Our target was a HEPN domain-containing protein from Desulfuromonadia, and the binder was a nanobody, with both chains numbered straight through from their first residue.

Target sequence: MNHIEQARLLLRMAAKDMRAMDLMIAPESIDDEIFGFHAQQAVEKSLKAWITAADGSYGFIHDLRVLLLTLREMGCDIEQFRHLIMLTPFAAQLRYEPMETIDAPLDRPALRQQVQALHDHVQSAIAAAKPVA
Starting design: QVQLQESGGGLVQAGGSLRLSCAASGTISSGNIMGWYRQAPGKEREFVAAISSIGLTMYADSVKGRFTISRDNAKNTVYLQMNSLKPEDTAVYYCAVFDLDVSGRPIPSYWGQGTQVTVSS

Modelled complex:
Amino acid sequence: MNHIEQARLLLRMAAKDMRAMDLMIAPESIDDEIFGFHAQQAVEKSLKAWITAADGSYGFIHDLRVLLLTLREMGCDIEQFRHLIMLTPFAAQLRYEPMETIDAPLDRPALRQQVQALHDHVQSAIAAAKPVA
Amino acid sequence: QVQLQESGGGLVQAGGSLRLSCAASGTISSGNIMGWYRQAPGKEREFVAAISSIGLTMYADSVKGRFTISRDNAKNTVYLQMNSLKPEDTAVYYCAVFDLDVSGRPIPSYWGQGTQVTVSS
């Protein structure tokens, strides 16, 4: 499987987490921790798809900060998505750094929209990277 | 280039409230994180609160439940509502815009000039 096919697969896996978010969009449906976990998973898989599409590599990591830094080092413009590092606490790791916790109710529609924006951005990057025959 | 201008500091009695504002001008990314640090006399600057462009928030443990950060994206302005103020909240409060350091962790990259908050007993 070439890197474009691998990137597409990762992006399809991200879409599954996005569908889970859609089912949980109402605040009373489930705890923010569960909604946030699927948002984090969708972002993680989309960033991995982006790295893969740019013919890069990533380790066994769930740390959005490392994934975004990798993309920046590869020359990708990550500025509109940089703030998504604030989802890091939902990766089932407990940290006490100032940027590691979410203390207010999630704005689920706004977060879902940002996840969609990232997914669309990566889908465009994959399309632009297609080999020319 | 980002410029940050804080306002709203002053003198208040313990138990009182203040609201700080920070207006950002210049080139700022749509995915920015803005926040507040504070520095008491003889101490290093410490993190207070941060907010993303979509309202994700973080707070230092010392201010949770008393301080609320918010933002108005149309004005590129962040606010810090400080309730139940204590003498230990006395400090210069600095607005900051965050970038990523070499480890991918958020680090302030631009600072305001600061606004004094003094809480008397």
């Amino acid at each position: 499987m070439n890197h474009i096919e691998q990137a597409r697969l990762l992006l399809r896996m991200a879409a599954k987490d996005m569908r889970a978010m859609d089912l949980m969009i109402a605040p009373e449906s489930i705890d923010d921790e569960i909604f946030g976990f699927h948002a984090q998973q969708a972002v993680e898989k989309s960033l991995k798809a982006w790295i893969t599409a740019a013919d890069g590599s990533y380790g066994f990591i769930h740390d959005l900060r490392v994934l975004l830094l990798t993309l920046r080092e590869m020359g990708c413009d990550i500025e509109q998505f940089r703030h998504l590092i604030m989802l890091t606490p939902f990766a089932a790791q407990l940290r006490y750094e100032p940027m590691e916790t979410i203390d207010a109710p999630l704005d689920r529609p706004a977060l879902r929209q940002q996840v969609q924006a990232l997914h669309d951005h990566v889908q465009s990057a994959i399309a632009a990277a297609k080999p020319v025959a | 280039q980002v410029q940050l201008q804080e306002s709203g500091g002053g003198l208040v009695q313990a138990g009182g409230s203040l609201r700080l504002s920070c207006a950002a001008s210049g080139t700022i990314s749509s995915g920015n994180i803005m926040g507040w640090y504070r520095q008491a006399p003889g101490k290093e600057r410490e993190f207070v609160a941060a907010i993303s462009s979509i309202g994700l928030t973080m707070y230092a443990d010392s201010v949770k439940g008393r301080f609320t950060i918010s933002r108005d994206n149309a004005k590129n302005t962040v606010y810090l509502q400080m309730n139940s103020l204590k003498p230990e909240d006395t400090a210069v409060y600095y607005c900051a815009v965050f970038d990523l350091d070499v480890s991918g962790r958020p680090i302030p990259s631009y600072w305001g000039q600061g606004t004094q908050v003094t809480v008397s007993s």

Everything I will describe, the structures as well as the verdicts on whether a swap raised, lowered or preserved binding, came out of computation and not from a bench experiment.

The first trial made two swaps: Asn32 to Glu in CDR1, the first binding loop, and Arg105 to Leu in CDR3, the third. Together they were predicted to strengthen binding, so both entered the working design. The binder's Asn32 had only grazed the target's Arg82 and His83, whereas Glu32 formed a salt bridge with Arg82. Arg105 had lain against the target's Arg65, positive beside positive; Leu105 made no steady contact. Some things were lost, including a backbone hydrogen bond between the binder's Gly31 and the target's His83. A plausible reading is that the charges now matched better, though the trial could not divide the credit.

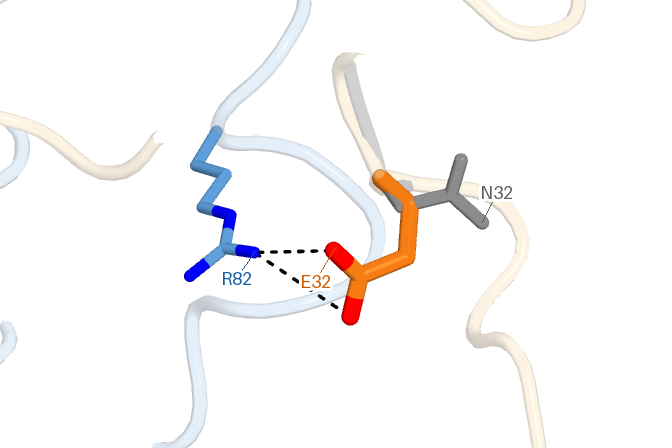
Asn32 to Glu in close-up, with the old side chain gray, the new one orange and the target's Arg82 blue. Here and below, any dashes link polar atoms that lie close in one sampled model; the description keeps to bonds found in a majority of the models.

The second trial combined Gly31 to Leu in CDR1 with Val97 to Gln and Leu100 to Thr in CDR3. This set was predicted to weaken binding sharply, and the working design stayed put. Before the swaps, the binder's Leu100 rested on the target's Leu68, Leu69, Arg82 and Ile85, while Gly31 and Val97 made only glancing contacts. Afterwards the model could not place the binder reliably, so there were no new contacts to interpret. Thr is smaller and more polar than Leu, which probably suited that greasy patch less well, but three swaps had moved at once.

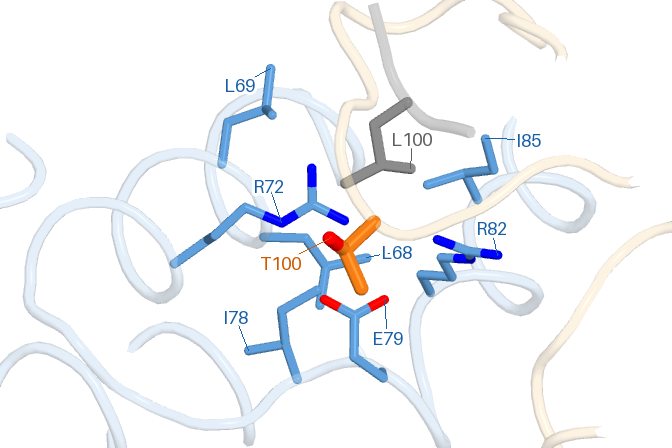
Leu100 to Thr, with the variant laid onto the earlier design's pose, near the target's Leu68, Leu69, Arg82 and Ile85.

Next came Gly31 to Asn in CDR1, Ser52 to Asp in CDR2, the second loop, and Val102 to Asp in CDR3. The trio was predicted to weaken binding by a wide margin and was dropped. In the working design, Ser52 sat against the target's His83, and the backbone of Val102 hydrogen-bonded to the target's Arg65. With the swaps in place, no trustworthy pose emerged. The contacts therefore could not tell us which of the three did the damage.

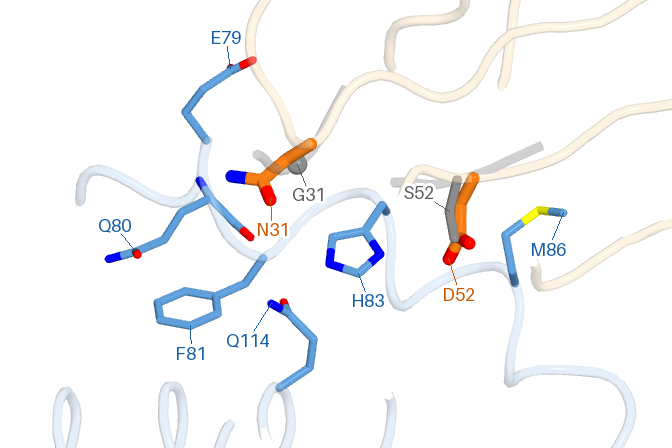
Gly31 to Asn and Ser52 to Asp, with target residues including Gln80, His83 and Met86.

The fourth trial held Glu32 to Arg in CDR1, Ala50 to Val in CDR2 and Leu100 to Gly in CDR3. Binding was predicted to weaken greatly, and none of the three was kept. Glu32 had been paired with the target's Arg82, and an Arg there would set positive against positive. Gly100, meanwhile, had no side chain to cover the target's Leu68, Leu69 and Ile85. Either loss could plausibly have hurt, but the binder's position was again too uncertain to say more.

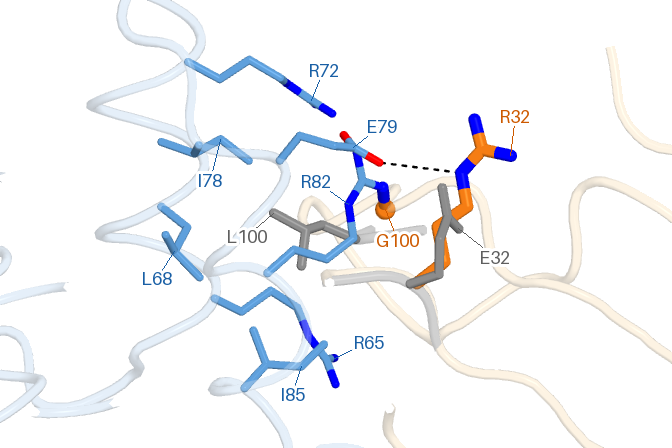
Leu100 to Gly and Glu32 to Arg, near target residues including Leu68, Arg82 and Ile85.

Then a pair: Ser53 to Ile in CDR2 and Leu100 to Ile in CDR3. Binding was predicted to hold about level, and the working design was left unchanged. Ile100 kept its contacts with the target's Leu68, Leu69 and Ile85, giving up only the one with Arg82. Ser53 had merely brushed the target's His83, and Ile53 found no steady partner. Ile is as large and as greasy as Leu, which may be why the patch accepted it.

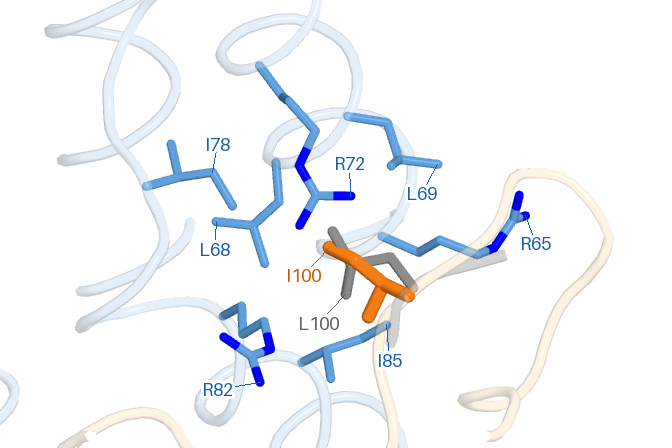
Leu100 to Ile, beside target residues including Leu68, Leu69, Arg82 and Ile85.

The sixth trial changed Tyr59 to Arg at the end of CDR2, and Val97 to Arg and Phe98 to Gln in CDR3. This combination was predicted to strengthen binding, and all three swaps were carried forward. Tyr59 had scarcely met the target's Asp103; Arg59 lay against it and formed a salt bridge. Gln98 kept the hydrogen bond that Phe98's backbone had made to the target's Arg82. Arg97 ended up near that same Arg82, like charge beside like. The new salt bridge is the likeliest source of the gain, though no trial tested it alone.

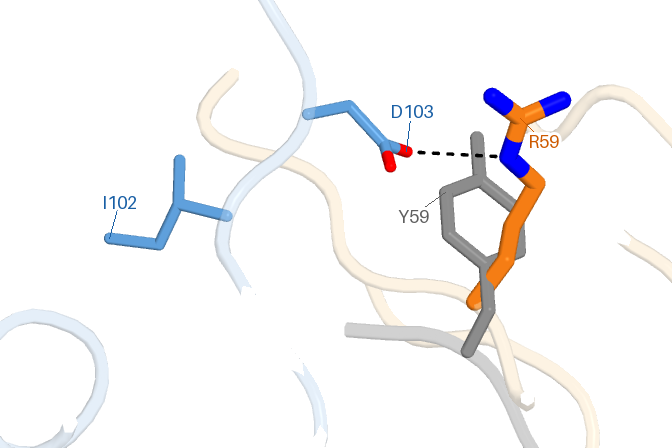
Tyr59 to Arg, with the target's Ile102 and Asp103.

On that new working design, the next trial set Ser52 to Thr in CDR2 alongside Leu100 to Thr in CDR3. The pair was predicted to weaken binding severely, and neither was retained. Thr52 kept the contact with the target's His83 and added Met86, so that position looked healthy. Thr100 left the target's Leu68, Leu69 and Ile85 and lay against Glu79 instead. The binder's Glu32 also lost its salt bridge with the target's Arg82, and Asp99 lost its own with Arg72. The small, polar Thr probably gave up too much of the greasy contact.

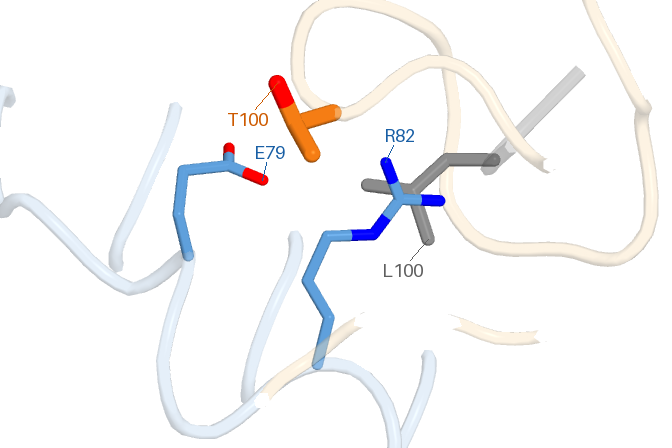
Leu100 to Thr, with the old binder laid onto the new pose, near the target's Glu79 and Arg82.

Trial eight joined Ser52 to Asp with Arg59 to Tyr, both in CDR2. Binding was predicted to weaken heavily, so Ser52 and Arg59 stayed. Asp52 actually gained a hydrogen bond to the target's His83. Tyr59 still touched the target's Asp103 but, being uncharged, could not keep the salt bridge. Elsewhere the binder's Glu32 let go of the target's Arg82, and Gly31 lost its backbone bond to His83. The missing charge at 59 may have contributed, though it need not explain the whole drop.

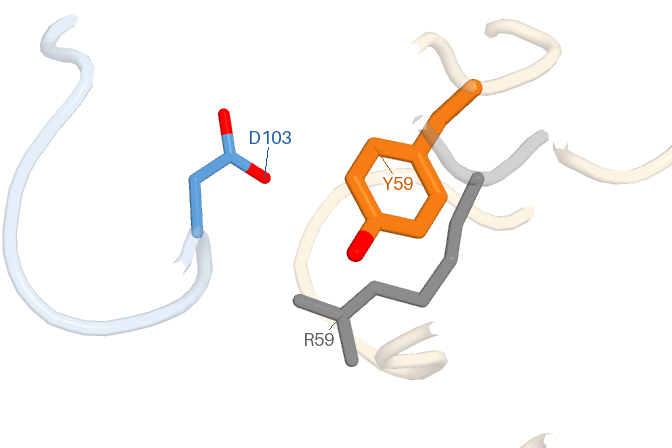
Arg59 to Tyr, with the target's Asp103.

After that, Ser29 to Ala in CDR1 was tried with Leu100 to Arg in CDR3. The two were predicted to weaken binding markedly, and the working design stood. Ser29 had only skimmed the target's Glu79, and Ala29 touched nothing steadily. Arg100 gave up the whole greasy patch for light contact with the target's Glu79 and Arg82, and the binder shifted on the surface. A charged side chain was presumably a poor match for the target's leucines, and for the arginine beside them.

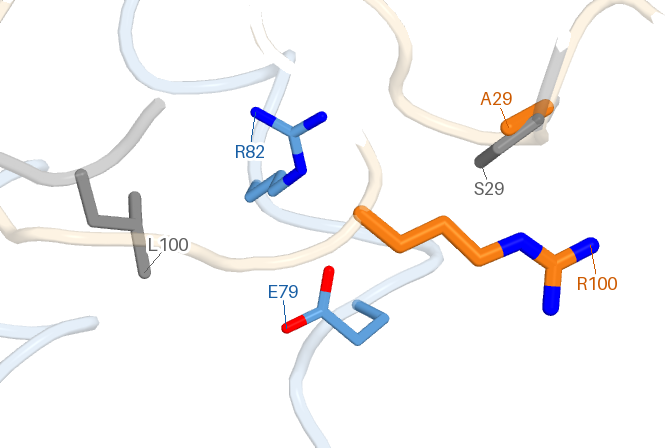
Leu100 to Arg and Ser29 to Ala, with the old binder laid onto the new pose, near the target's Glu79 and Arg82.

The tenth trial offered Leu100 to Tyr and Asp101 to Ser, both in CDR3. Binding was predicted to weaken strongly, and both were set aside. Tyr100 was hardly idle: it touched the target's Arg72, Ile78, Arg82 and Ile85, and its side chain hydrogen-bonded to the backbone of Arg82. What it lost was contact with the target's Arg65, Leu68 and Leu69. Its bulk may have fitted that corner less well than Leu, but the size of the drop was not obvious from the contacts.

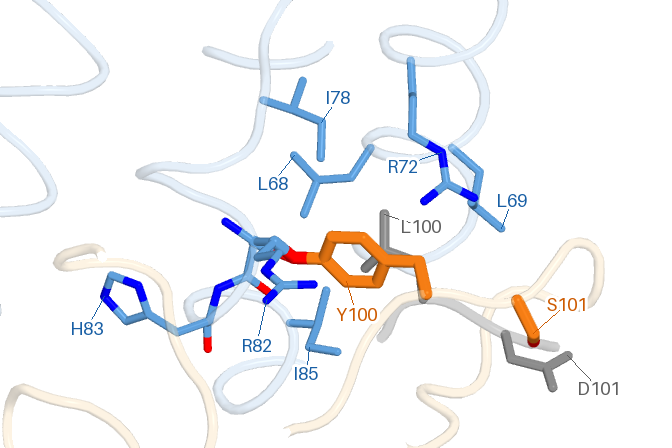
Leu100 to Tyr and Asp101 to Ser, near target residues including Leu68, Leu69, Arg82 and Ile85.

Next, Gly31 to Phe in CDR1 went in with Arg59 to Tyr in CDR2 and Arg97 to Val in CDR3. This trio was predicted to weaken binding by a large amount and went no further. Phe31 lost the backbone hydrogen bond to the target's His83 and found no steady contact of its own. Tyr59 again touched the target's Asp103 without a salt bridge. Val97 did remove the like charge near the target's Arg82, yet that relief evidently did not make up for the rest.

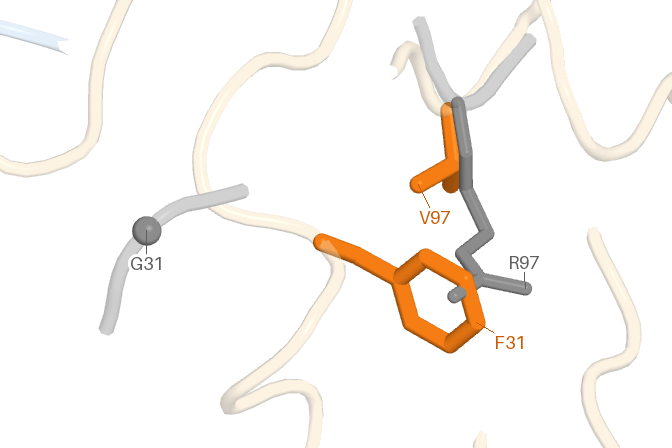
Gly31 to Phe and Arg97 to Val, with the old binder laid onto the new pose and no target residue close enough to be drawn.

Trial twelve paired Ile33 to Ala in CDR1 with Arg59 to His in CDR2. The pair was predicted to weaken binding profoundly, and the working design kept Ile33 and Arg59. Ile33 had rested on the target's His83, Ile85 and Met86; the smaller Ala33 only grazed His83 and Met86. His59 hydrogen-bonded to the target's Asp103 but formed no salt bridge. Lost greasy surface at 33 is a reasonable suspect, with the change at 59 as a possible partner.

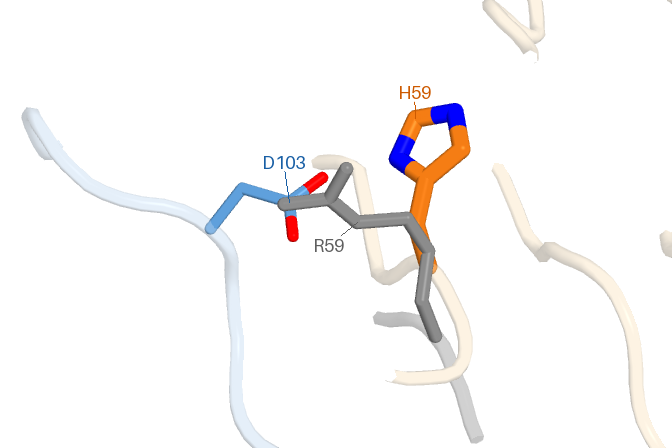
Arg59 to His, with the target's Asp103.

Then CDR2 took two swaps, Leu56 to Ser and Arg59 to Glu. They were predicted to weaken binding drastically, and neither survived. Leu56 had lain against the target's Met86, a greasy pairing that Ser could not readily replace. Glu59 would bring a negative charge towards the target's Asp103, where Arg59 had supplied a positive one. Both changes ran against the local chemistry, but without a dependable pose that remained an expectation.

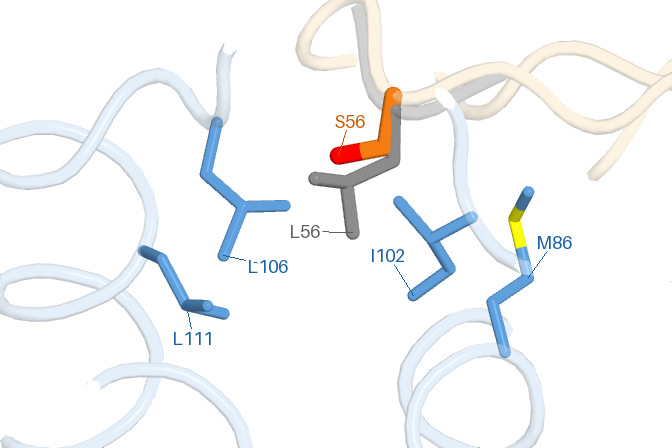
Leu56 to Ser, with the variant laid onto the earlier design's pose, near the target's Met86, Ile102, Leu106 and Leu111.

Another trio followed: Ser30 to Asp in CDR1, with Asp99 to Thr and Asp101 to Ser in CDR3. It was predicted to weaken binding, clearly though less severely than many others, and was not adopted. Asp99 had held salt bridges with the target's Arg72 and Arg82, while Thr99 just touched Arg82. The contacts at 30 and 101 were slight before and after. Losing the negative charge between two arginines was the most visible cost.

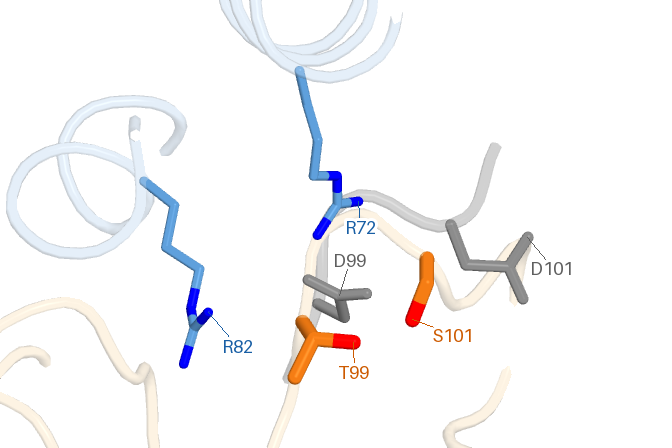
Asp99 to Thr and Asp101 to Ser, with the target's Arg72 and Arg82.

The fifteenth trial changed Leu56 to Arg in CDR2, and Gln98 to Asp and Asp99 to Glu in CDR3. Binding was predicted to weaken enormously, and all three were discarded. Glu99 kept the negative charge that faced the target's Arg72 and Arg82, so charge alone would not condemn it. Arg56 put a charge where Leu56 had met the target's Met86, which may have been unwelcome. The model gave no firm placement, so the blame stayed unassigned.

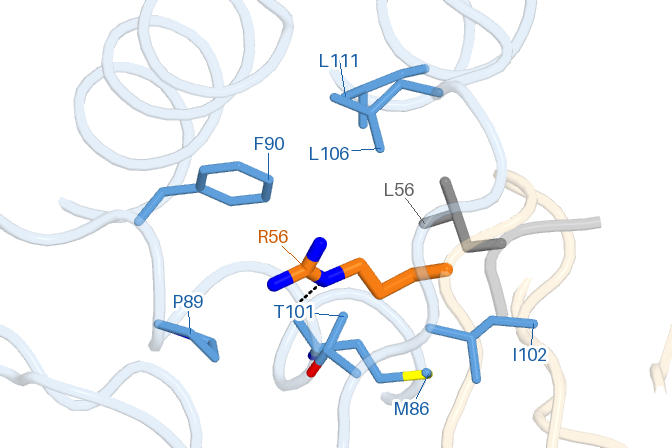
Leu56 to Arg, near target residues including Met86, Ile102, Leu106 and Leu111.

After that, Asp99 to Pro and Leu100 to Lys altered neighbors in CDR3. The two were predicted to weaken binding, plainly but not extremely, and the working design held. Neither Pro99 nor Lys100 made steady contact with the target, so the salt bridges to Arg72 and Arg82 and the cover over Leu68, Leu69 and Ile85 all went. Gln98 gained a hydrogen bond to the target's Arg82, and Val102 reached Met86. Those gains probably offset only part of the loss.

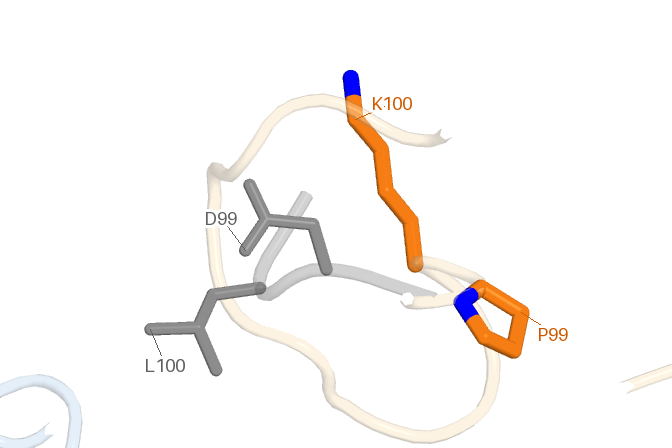
Leu100 to Lys and Asp99 to Pro, with the old binder laid onto the new pose and no target residue close enough to be drawn.

Trial seventeen brought Gly31 to His and Glu32 to Asp in CDR1, plus Leu100 to Phe in CDR3. Binding was predicted to weaken steeply, and none was carried on. On paper the contacts looked respectable. His31 hydrogen-bonded to the backbone of the target's Gln80, Asp32 kept the salt bridge with Arg82, and Phe100 touched Leu69, Arg72, Ile78, Arg82 and Ile85. Phe100 did lose the target's Arg65 and Leu68, but the contacts did not really account for so large a fall.

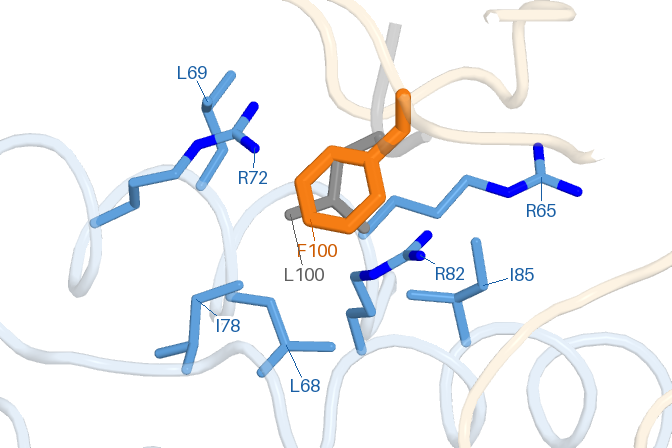
Leu100 to Phe, near target residues including Leu68, Leu69, Arg72, Arg82 and Ile85.

The next trial put together Ser29 to Asn in CDR1, Arg59 to Lys in CDR2 and Asp99 to His in CDR3. It was predicted to weaken binding very substantially, and the working design was unchanged. Lys59 kept the positive charge but only grazed the target's Glu100, with no salt bridge to Asp103. His99 lost both salt bridges and just touched the target's Arg82. The binder also shifted, and Glu32 released Arg82. Removing the negative charge at 99 probably hurt, though the shift blurred every individual effect.

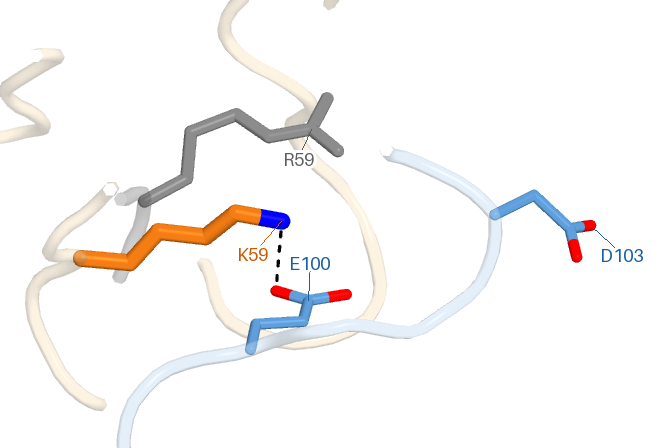
Arg59 to Lys, with the target's Glu100 and Asp103.

That closed the series, and the best design overall was the one from the sixth trial, which carried Asn32 to Glu, Tyr59 to Arg, Val97 to Arg, Phe98 to Gln and Arg105 to Leu.

Final design: QVQLQESGGGLVQAGGSLRLSCAASGTISSGEIMGWYRQAPGKEREFVAAISSIGLTMRADSVKGRFTISRDNAKNTVYLQMNSLKPEDTAVYYCARQDLDVSGLPIPSYWGQGTQVTVSS

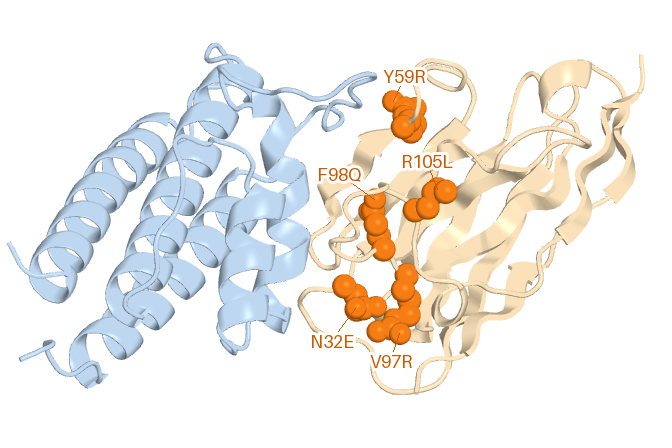
The whole final complex, with the target pale blue, the binder pale orange, and the side chains that differ from the start shown as orange spheres.

So what does this target want from a binder? The predictions favor a greasy, medium-sized side chain at binder position 100, over the target's Leu68, Leu69 and Ile85. Leu served and Ile was tolerated, while every trial with Gly, Thr, Lys, Arg, Tyr or Phe there fared worse, always in company with other swaps.

Around that patch, the predictions favor matched charges. Asp99 faced the target's Arg72 and Arg82, and every trial that replaced it lost ground, even the one with Glu. Glu32 also paired with Arg82; Asp32 kept that bond, but in a trial that failed for unclear reasons. Arg59 suited the target's Asp103, and Tyr, His, Lys and Glu all appeared in weaker combinations.

Keep Ile33 and Leu56 greasy, against the target's His83, Ile85 and Met86. Leave Gly31 alone as well, since each larger residue tried there came with a sharp predicted loss. Ser52 is the safer choice beside His83, although its replacements made good contacts and were never tested alone. The main things to avoid are polar or charged side chains over the greasy patch, and a positive charge at 32 or a negative one at 59. Arg97 is a caution against rigid rules: it sat near the target's Arg82 in the best design, and its own contribution remains unknown.